The target is a putative pre-16S rRNA nuclease from the Parcubacteria group.

Target sequence: MSKYLGIDYGDKRIGIAISDEEGRFAFPRDVVLNEQGKLQECLDKIIEKENISAIIVGLPLNFRMKDTAQTTKVRRFGKFLQEKFHKEVIFENEILSTKESERFGGSTKEMIDASSAALILQSYLSRLK

Starting minibinder sequence: DEEEEEYIAERDEKIAEMYKKYGEAVAEGSAPKEEAVEAISFILKQLARRRYFRLFFRILPIFHRIFFFQ

Every structure and effect described here comes from computer prediction rather than measurement.

## Candidate 1: Ile15Val/Ala31Leu

Ile15Val/Ala31Leu produces tighter predicted binding than the starting sequence. In the binder's first helix, position 15 keeps target Ser115 as a partner and trades Met111 for Leu119. In the following loop, Leu31 reaches target Phe27 as well as Phe25, plausibly burying more aromatic surface. Either substitution could be responsible, and both enter the working design.

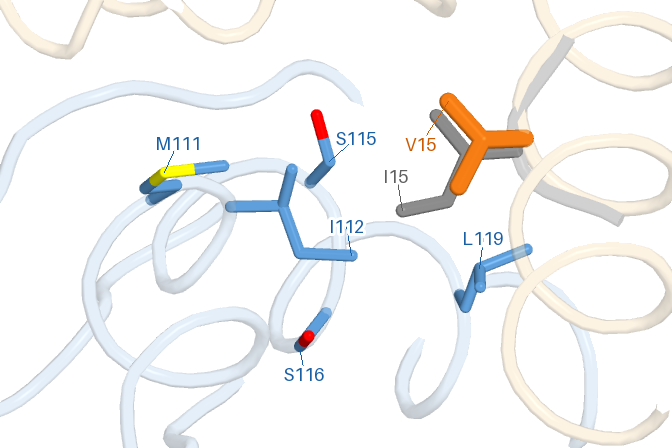
Ile15Val near target Met111, Ser115 and Leu119, with the old side chain gray, the new one orange and target residues blue. Only one of the repeated predictions is pictured each time, with dashes for its possible hydrogen bonds; the description keeps to bonds found in a majority of the models.

## Candidate 2: Tyr52Leu

In the Tyr52Leu variant, predicted binding is about as strong as in the working design. The loop tyrosine rests against target Met111 and Ile112, whereas leucine only grazes them. New contacts from binder Arg11 and Ile43 to that patch may compensate. Tyr52 stays.

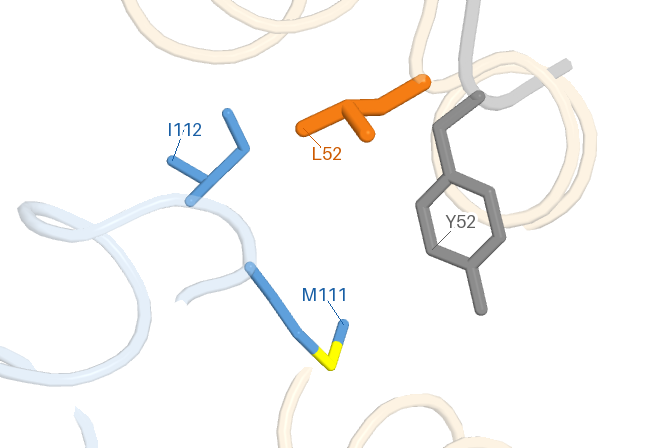
Tyr52Leu beside target Met111 and Ile112.

## Candidate 3: Glu3Asp/Ala25Gln

Variant Glu3Asp/Ala25Gln shows a large loss in computed affinity and is dropped. In the working design's first helix, Glu3 has no stable partner, while Ala25 lies against target Phe25. Glutamine may crowd that ring, but the variant cannot be placed reliably, so the cause is uncertain.

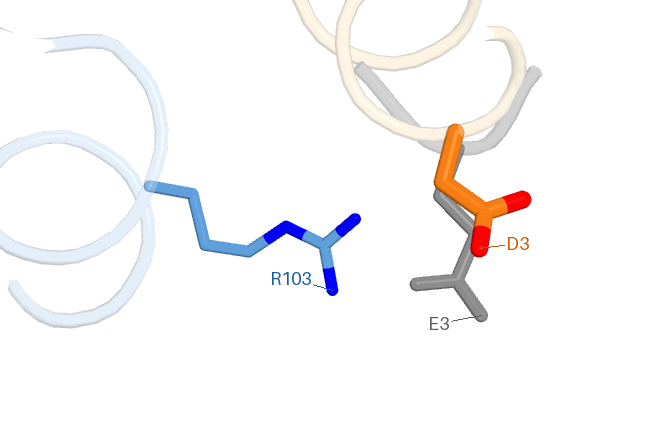
Glu3Asp near target Arg103, with the variant laid onto the earlier pose.

## Candidate 4: Gln46Leu

The modeled complex suggests that Gln46Leu greatly loosens binding. Glutamine, in the second helix, only brushes target Val31, and leucine brushes Val31 and Ala114. Elsewhere, binder Arg50 leaves target Met111 while other contacts form. These shifts do not explain so large a loss. Gln46 stays.

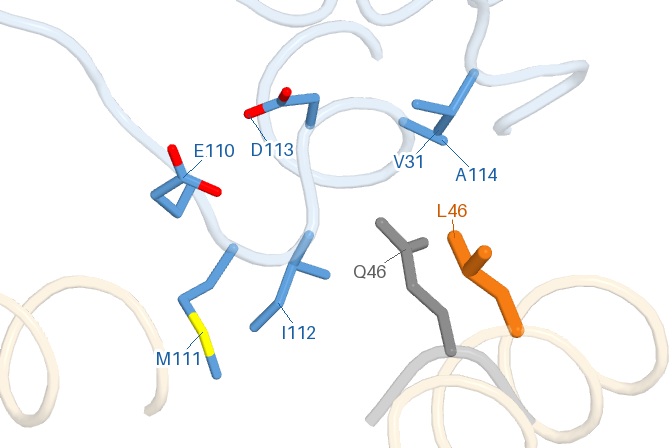
Gln46Leu near target Val31 and Ala114.

## Candidate 5: Glu10Asp/Tyr22Ala

The Glu10Asp/Tyr22Ala change, in the first helix, is predicted to hurt binding severely and is discarded. Binder Glu10 has no lasting contact, but Tyr22 leans on target Phe27 and hydrogen-bonds to the backbone of target Ala26. Alanine lacks both ring and hydroxyl, a plausible cause, although the substitutions are not separated and no dependable pose emerges.

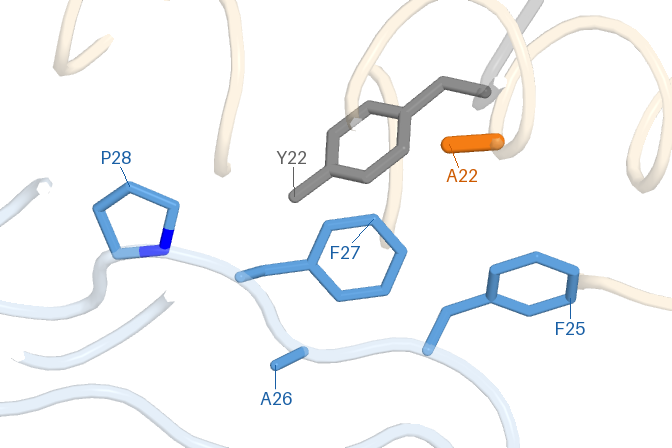
Tyr22Ala with target Phe25, Ala26, Phe27 and Pro28.

## Candidate 6: Tyr7Phe/Tyr22Leu

With Tyr7Phe/Tyr22Leu, the binder's predicted hold on the target loosens. In the first helix, Phe7 meets target Glu100 as tyrosine does. Leu22 touches target Phe25 and Phe27 but forfeits the hydrogen bond to Ala26, and binder Val15 loses target Leu119. Either substitution may contribute, and neither is kept.

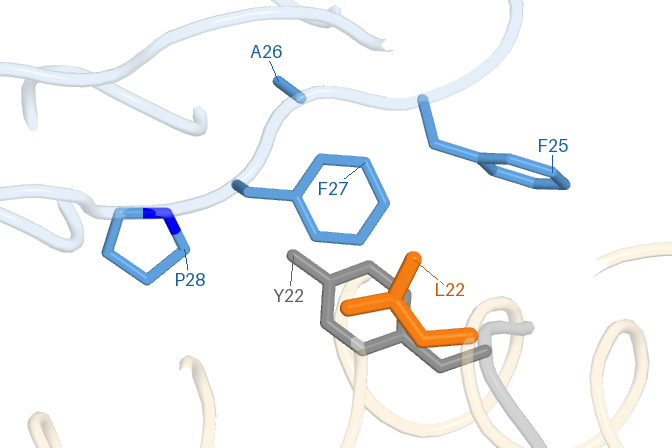
Tyr22Leu beside target Phe25, Ala26 and Phe27.

## Candidate 7: Glu3Leu

What Glu3Leu produces is weaker predicted binding. Unlike the unengaged glutamate, leucine settles against target Lys99 and Arg103. However, binder Val15 loses target Leu119, and binder Arg50 and Tyr52 lose target Met111. A local gain apparently comes at a cost elsewhere, and Glu3 stays.

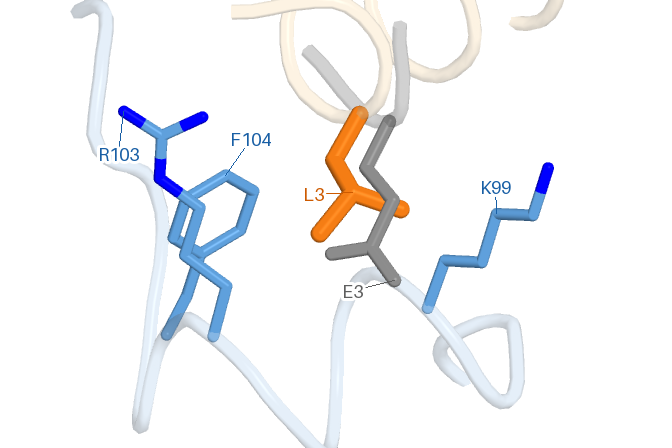
Glu3Leu near target Lys99, Arg103 and Phe104, with the old binder laid onto the new pose.

## Candidate 8: Tyr52Phe

In the Tyr52Phe variant, modeled binding roughly matches that of the working design. The ring stays on target Met111 but leaves Ile112. Together with the leucine result, this suggests that the hydroxyl contributes little. The substitution is not adopted.

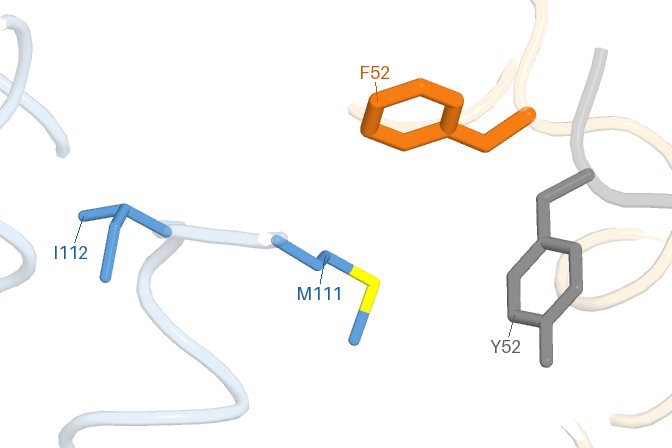
Tyr52Phe beside target Met111 and Ile112.

## Candidate 9: Ser30Glu/Gln46Val

Variant Ser30Glu/Gln46Val loses predicted affinity and is set aside. Loop position 30 keeps its backbone hydrogen bond to target Arg24, while position 46 loses its faint contact with target Val31. Both nonpolar replacements of Gln46 accompany losses, hinting at a polar preference, though here the added charge could also matter.

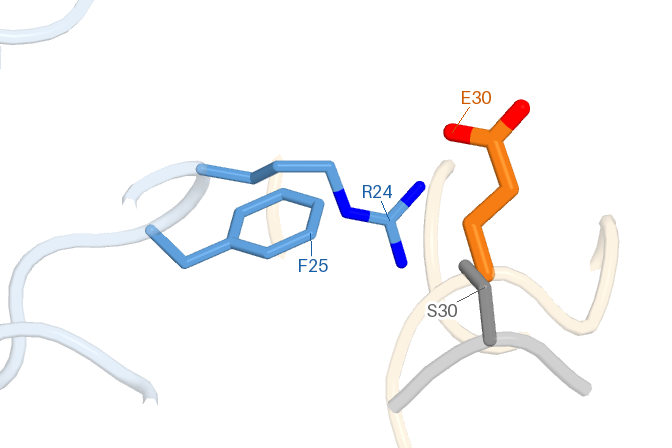
Ser30Glu beside target Arg24 and Phe25.

## Candidate 10: Glu4Gln/Tyr22Leu

The modeled complex suggests that Glu4Gln/Tyr22Leu leaves binding essentially unchanged, so the working design stands. Position 4, in the first helix, swaps a glancing contact with target Arg103 for one with Thr108. Leu22 again covers target Phe25 and Phe27 without the hydrogen bond, which therefore seems dispensable in this pairing.

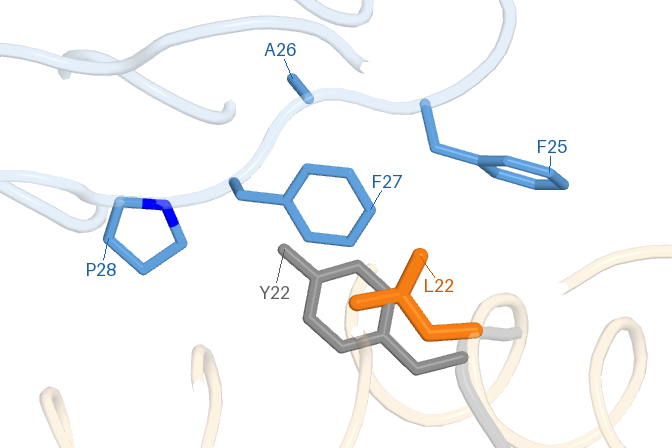
Tyr22Leu with target Phe25, Ala26, Phe27 and Pro28.

## Candidate 11: Tyr22Val/Phe42Met

The Tyr22Val/Phe42Met change badly hurts predicted binding and is rejected. It removes two binder rings: Tyr22, on target Phe27, and Phe42, which reaches from the second helix across target Pro28, Arg29, Asp30 and Ala114. Either loss could matter, but the variant has no trustworthy pose to inspect.

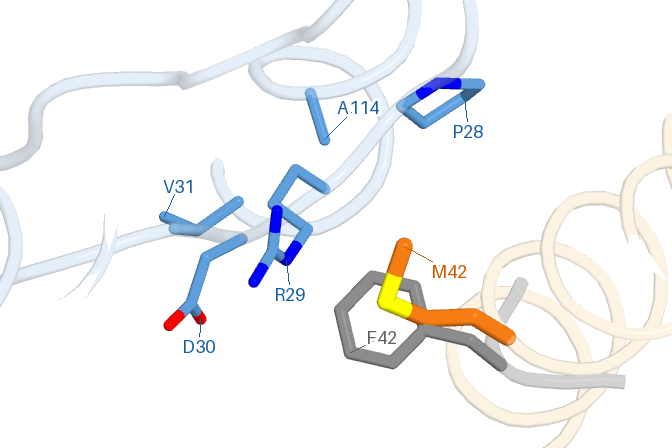
Phe42Met with target Pro28, Arg29, Asp30 and Ala114.

## Candidate 12: Glu4Gln/Arg11Met

With Glu4Gln/Arg11Met, the computed hold on the target loosens. Gln4 gains target Phe104 and Lys109. Further along the first helix, Arg11 lies against target Ile112 and hydrogen-bonds to Ser116, whereas methionine merely skims Ser116 and Leu119. Losing arginine's contacts may outweigh the gain, and neither substitution is kept.

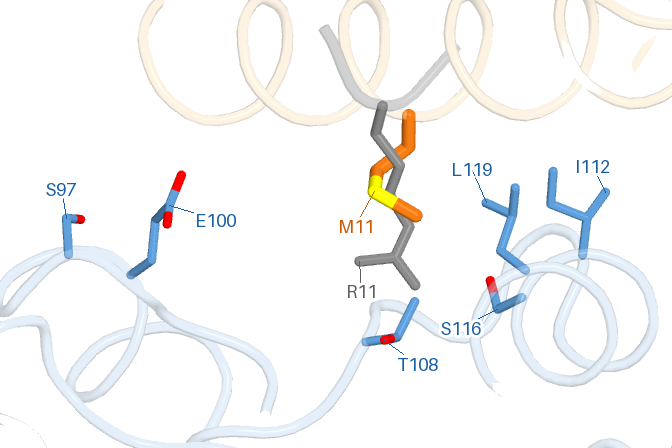
Arg11Met near target Ile112, Ser116 and Leu119.

## Candidate 13: Glu35Arg

What Glu35Arg produces is tighter predicted binding. Glutamate, in the second helix, scarcely reaches target Phe27, while arginine lies against it. A long, positively charged side chain generally suits an aromatic face better than a carboxylate does, which may explain the gain. Arg35 joins the working design.

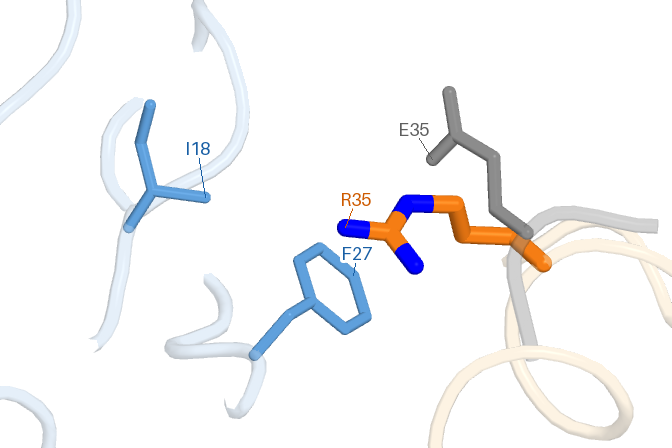
Glu35Arg near target Ile18 and Phe27.

## Candidate 14: Lys14Arg/Tyr19Phe

In the Lys14Arg/Tyr19Phe variant, predicted binding is stronger than in the working design. Both first-helix positions keep their packing partners, target Leu119 and Pro28 respectively. Phe19 gives up a hydrogen bond to target Ser115, and binder Tyr22 gains target Phe25. Nonpolar fit may matter more than that bond, although neither substitution can be credited alone. Both are carried forward.

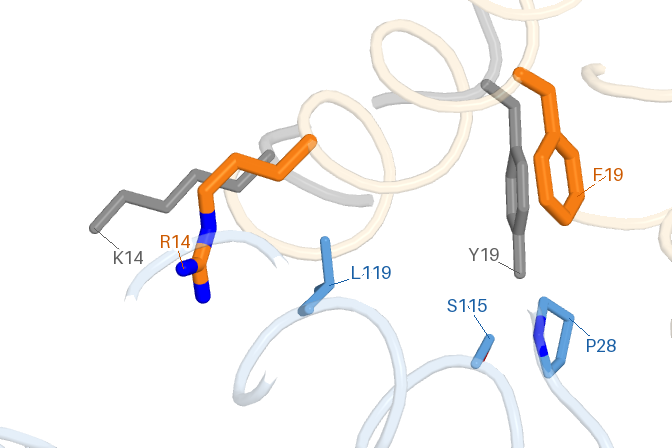
Tyr19Phe and Lys14Arg with target Pro28, Ser115 and Leu119.

## Candidate 15: Tyr22His/Phe42Leu

Variant Tyr22His/Phe42Leu suffers a large loss in predicted affinity and is dropped. The binder sits differently, with His22 against target Phe25 and Gln122, having left Ala26 and Phe27. Of the broad target patch under binder Phe42, leucine retains only Pro28, suggesting that the ring helps seat the binder.

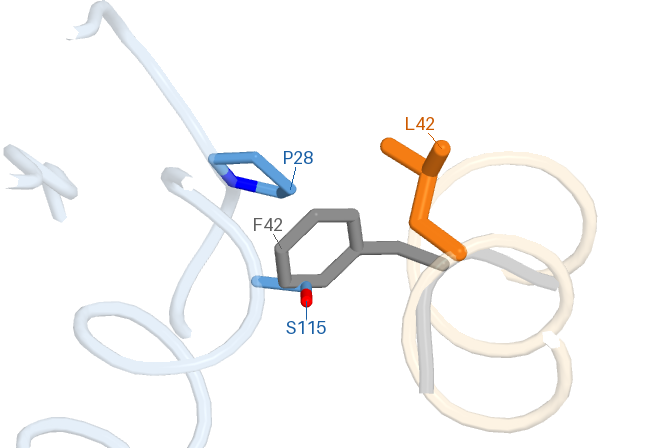
Phe42Leu near target Pro28 and Ser115, with the old binder laid onto the new pose.

## Candidate 16: Arg11His

The modeled complex suggests that Arg11His makes little difference to binding. In the current working design, Arg11 only grazes target Leu119, and histidine lightly touches target Ile112, Ser115, Ser116 and Leu119. With its earlier hydrogen bond already absent, arginine may have little to lose. Arg11 stays.

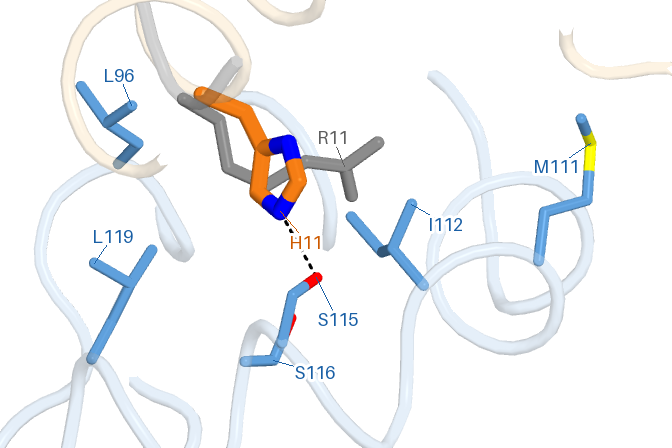
Arg11His near target Ile112, Ser115, Ser116 and Leu119.

## Candidate 17: Leu31Asp

The Leu31Asp change is predicted to hurt binding greatly. Leucine covers target Phe27, whereas aspartate gives up that contact and brings a negative charge near target Asp20. Lost hydrophobic packing and charge repulsion probably act together. Leu31 stays.

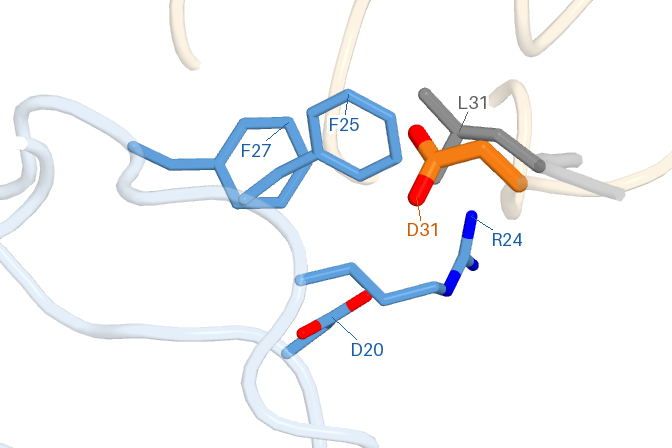
Leu31Asp near target Asp20, Phe25 and Phe27.

## Candidate 18: Tyr7Arg/Tyr22His

With Tyr7Arg/Tyr22His, the predicted hold is about the same, and neither substitution is adopted. Arg7 forms a salt bridge with target Glu100, perhaps offset by repulsion from target Arg103. His22 preserves tyrosine's packing and hydrogen bond. Its tolerance here points to Phe42Leu, or its pairing with histidine, as the problem in candidate 15.

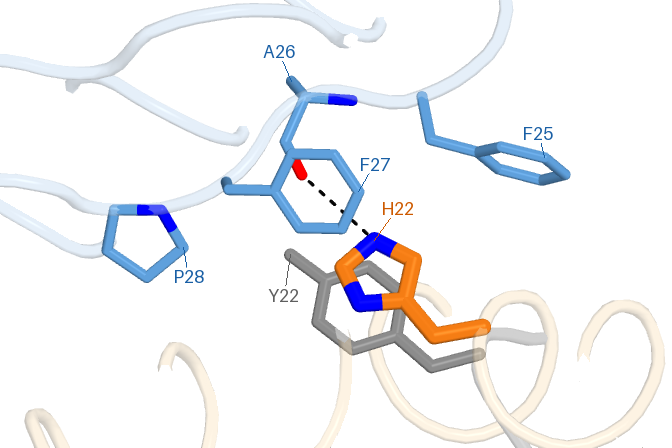
Tyr22His beside target Phe25, Ala26 and Phe27.

## Candidate 19: Glu4Tyr/Arg50Val

Glu4Tyr/Arg50Val produces much weaker predicted binding and is discarded. Tyr4 gains packing against target Arg103 and Phe104, and Val50, in the second helix, removes a positive charge near target Arg13. Yet binder Val15, Phe19 and Ala39 lose target Ser115, Pro28 and Phe27 respectively. One or both substitutions appear to disturb the central interface.

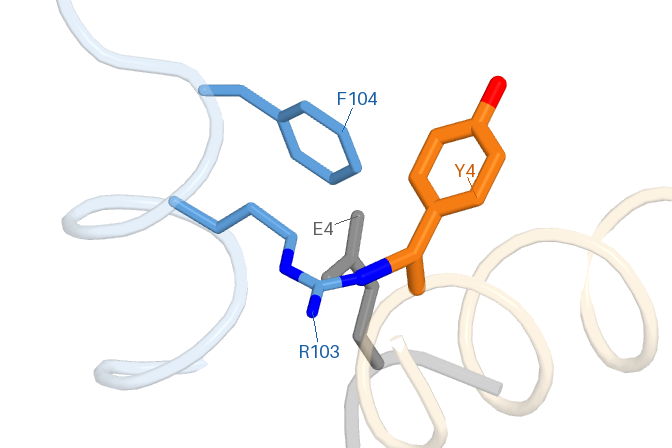
Glu4Tyr beside target Arg103 and Phe104.

## What the target favors

The best design overall is candidate 14, which carries Lys14Arg/Ile15Val/Tyr19Phe/Ala31Leu/Glu35Arg. Its interface is confidently modeled, and its predicted binding is far better than that of the starting design.

Final sequence: DEEEEEYIAERDERVAEMFKKYGEAVAEGSLPKERAVEAISFILKQLARRRYFRLFFRILPIFHRIFFFQ

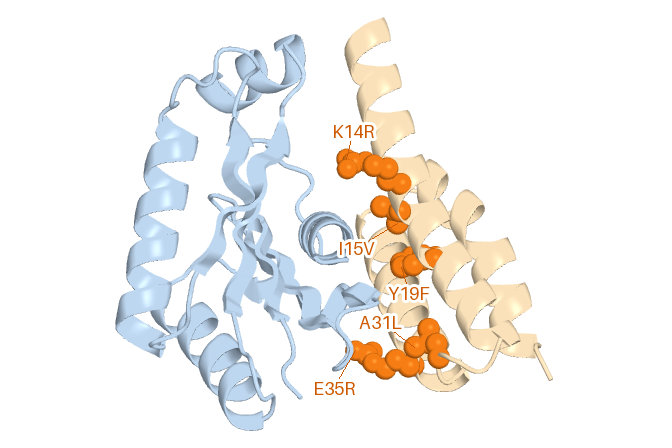
The final complex, with the target pale blue, the binder pale orange and side chains that differ from the start as orange spheres.

The predictions favor a binder that covers target Phe25, Phe27 and Pro28. On the binder, that means hydrophobic Leu31, arginine rather than glutamate at 35, and a ring at 19, with small alanines retained at 25 and 39. Tyrosine suits position 22, where histidine and leucine are tolerated in some pairings.

Binder Phe42 and Ile43 bridge target Pro28 and Ala114, and a broad aromatic side chain seems preferred at 42. Target Leu119 is covered by the binder's nonpolar Val15 and Met18 and long Arg14. Binder position 52 is more forgiving.

The predictions argue against an acidic residue at 31, leucine at 3 or 46 and, less certainly because the substitutions are paired, small side chains at 22 or removal of the ring at 42. New contacts near the binder's amino terminus are not favored when they come at the expense of central packing.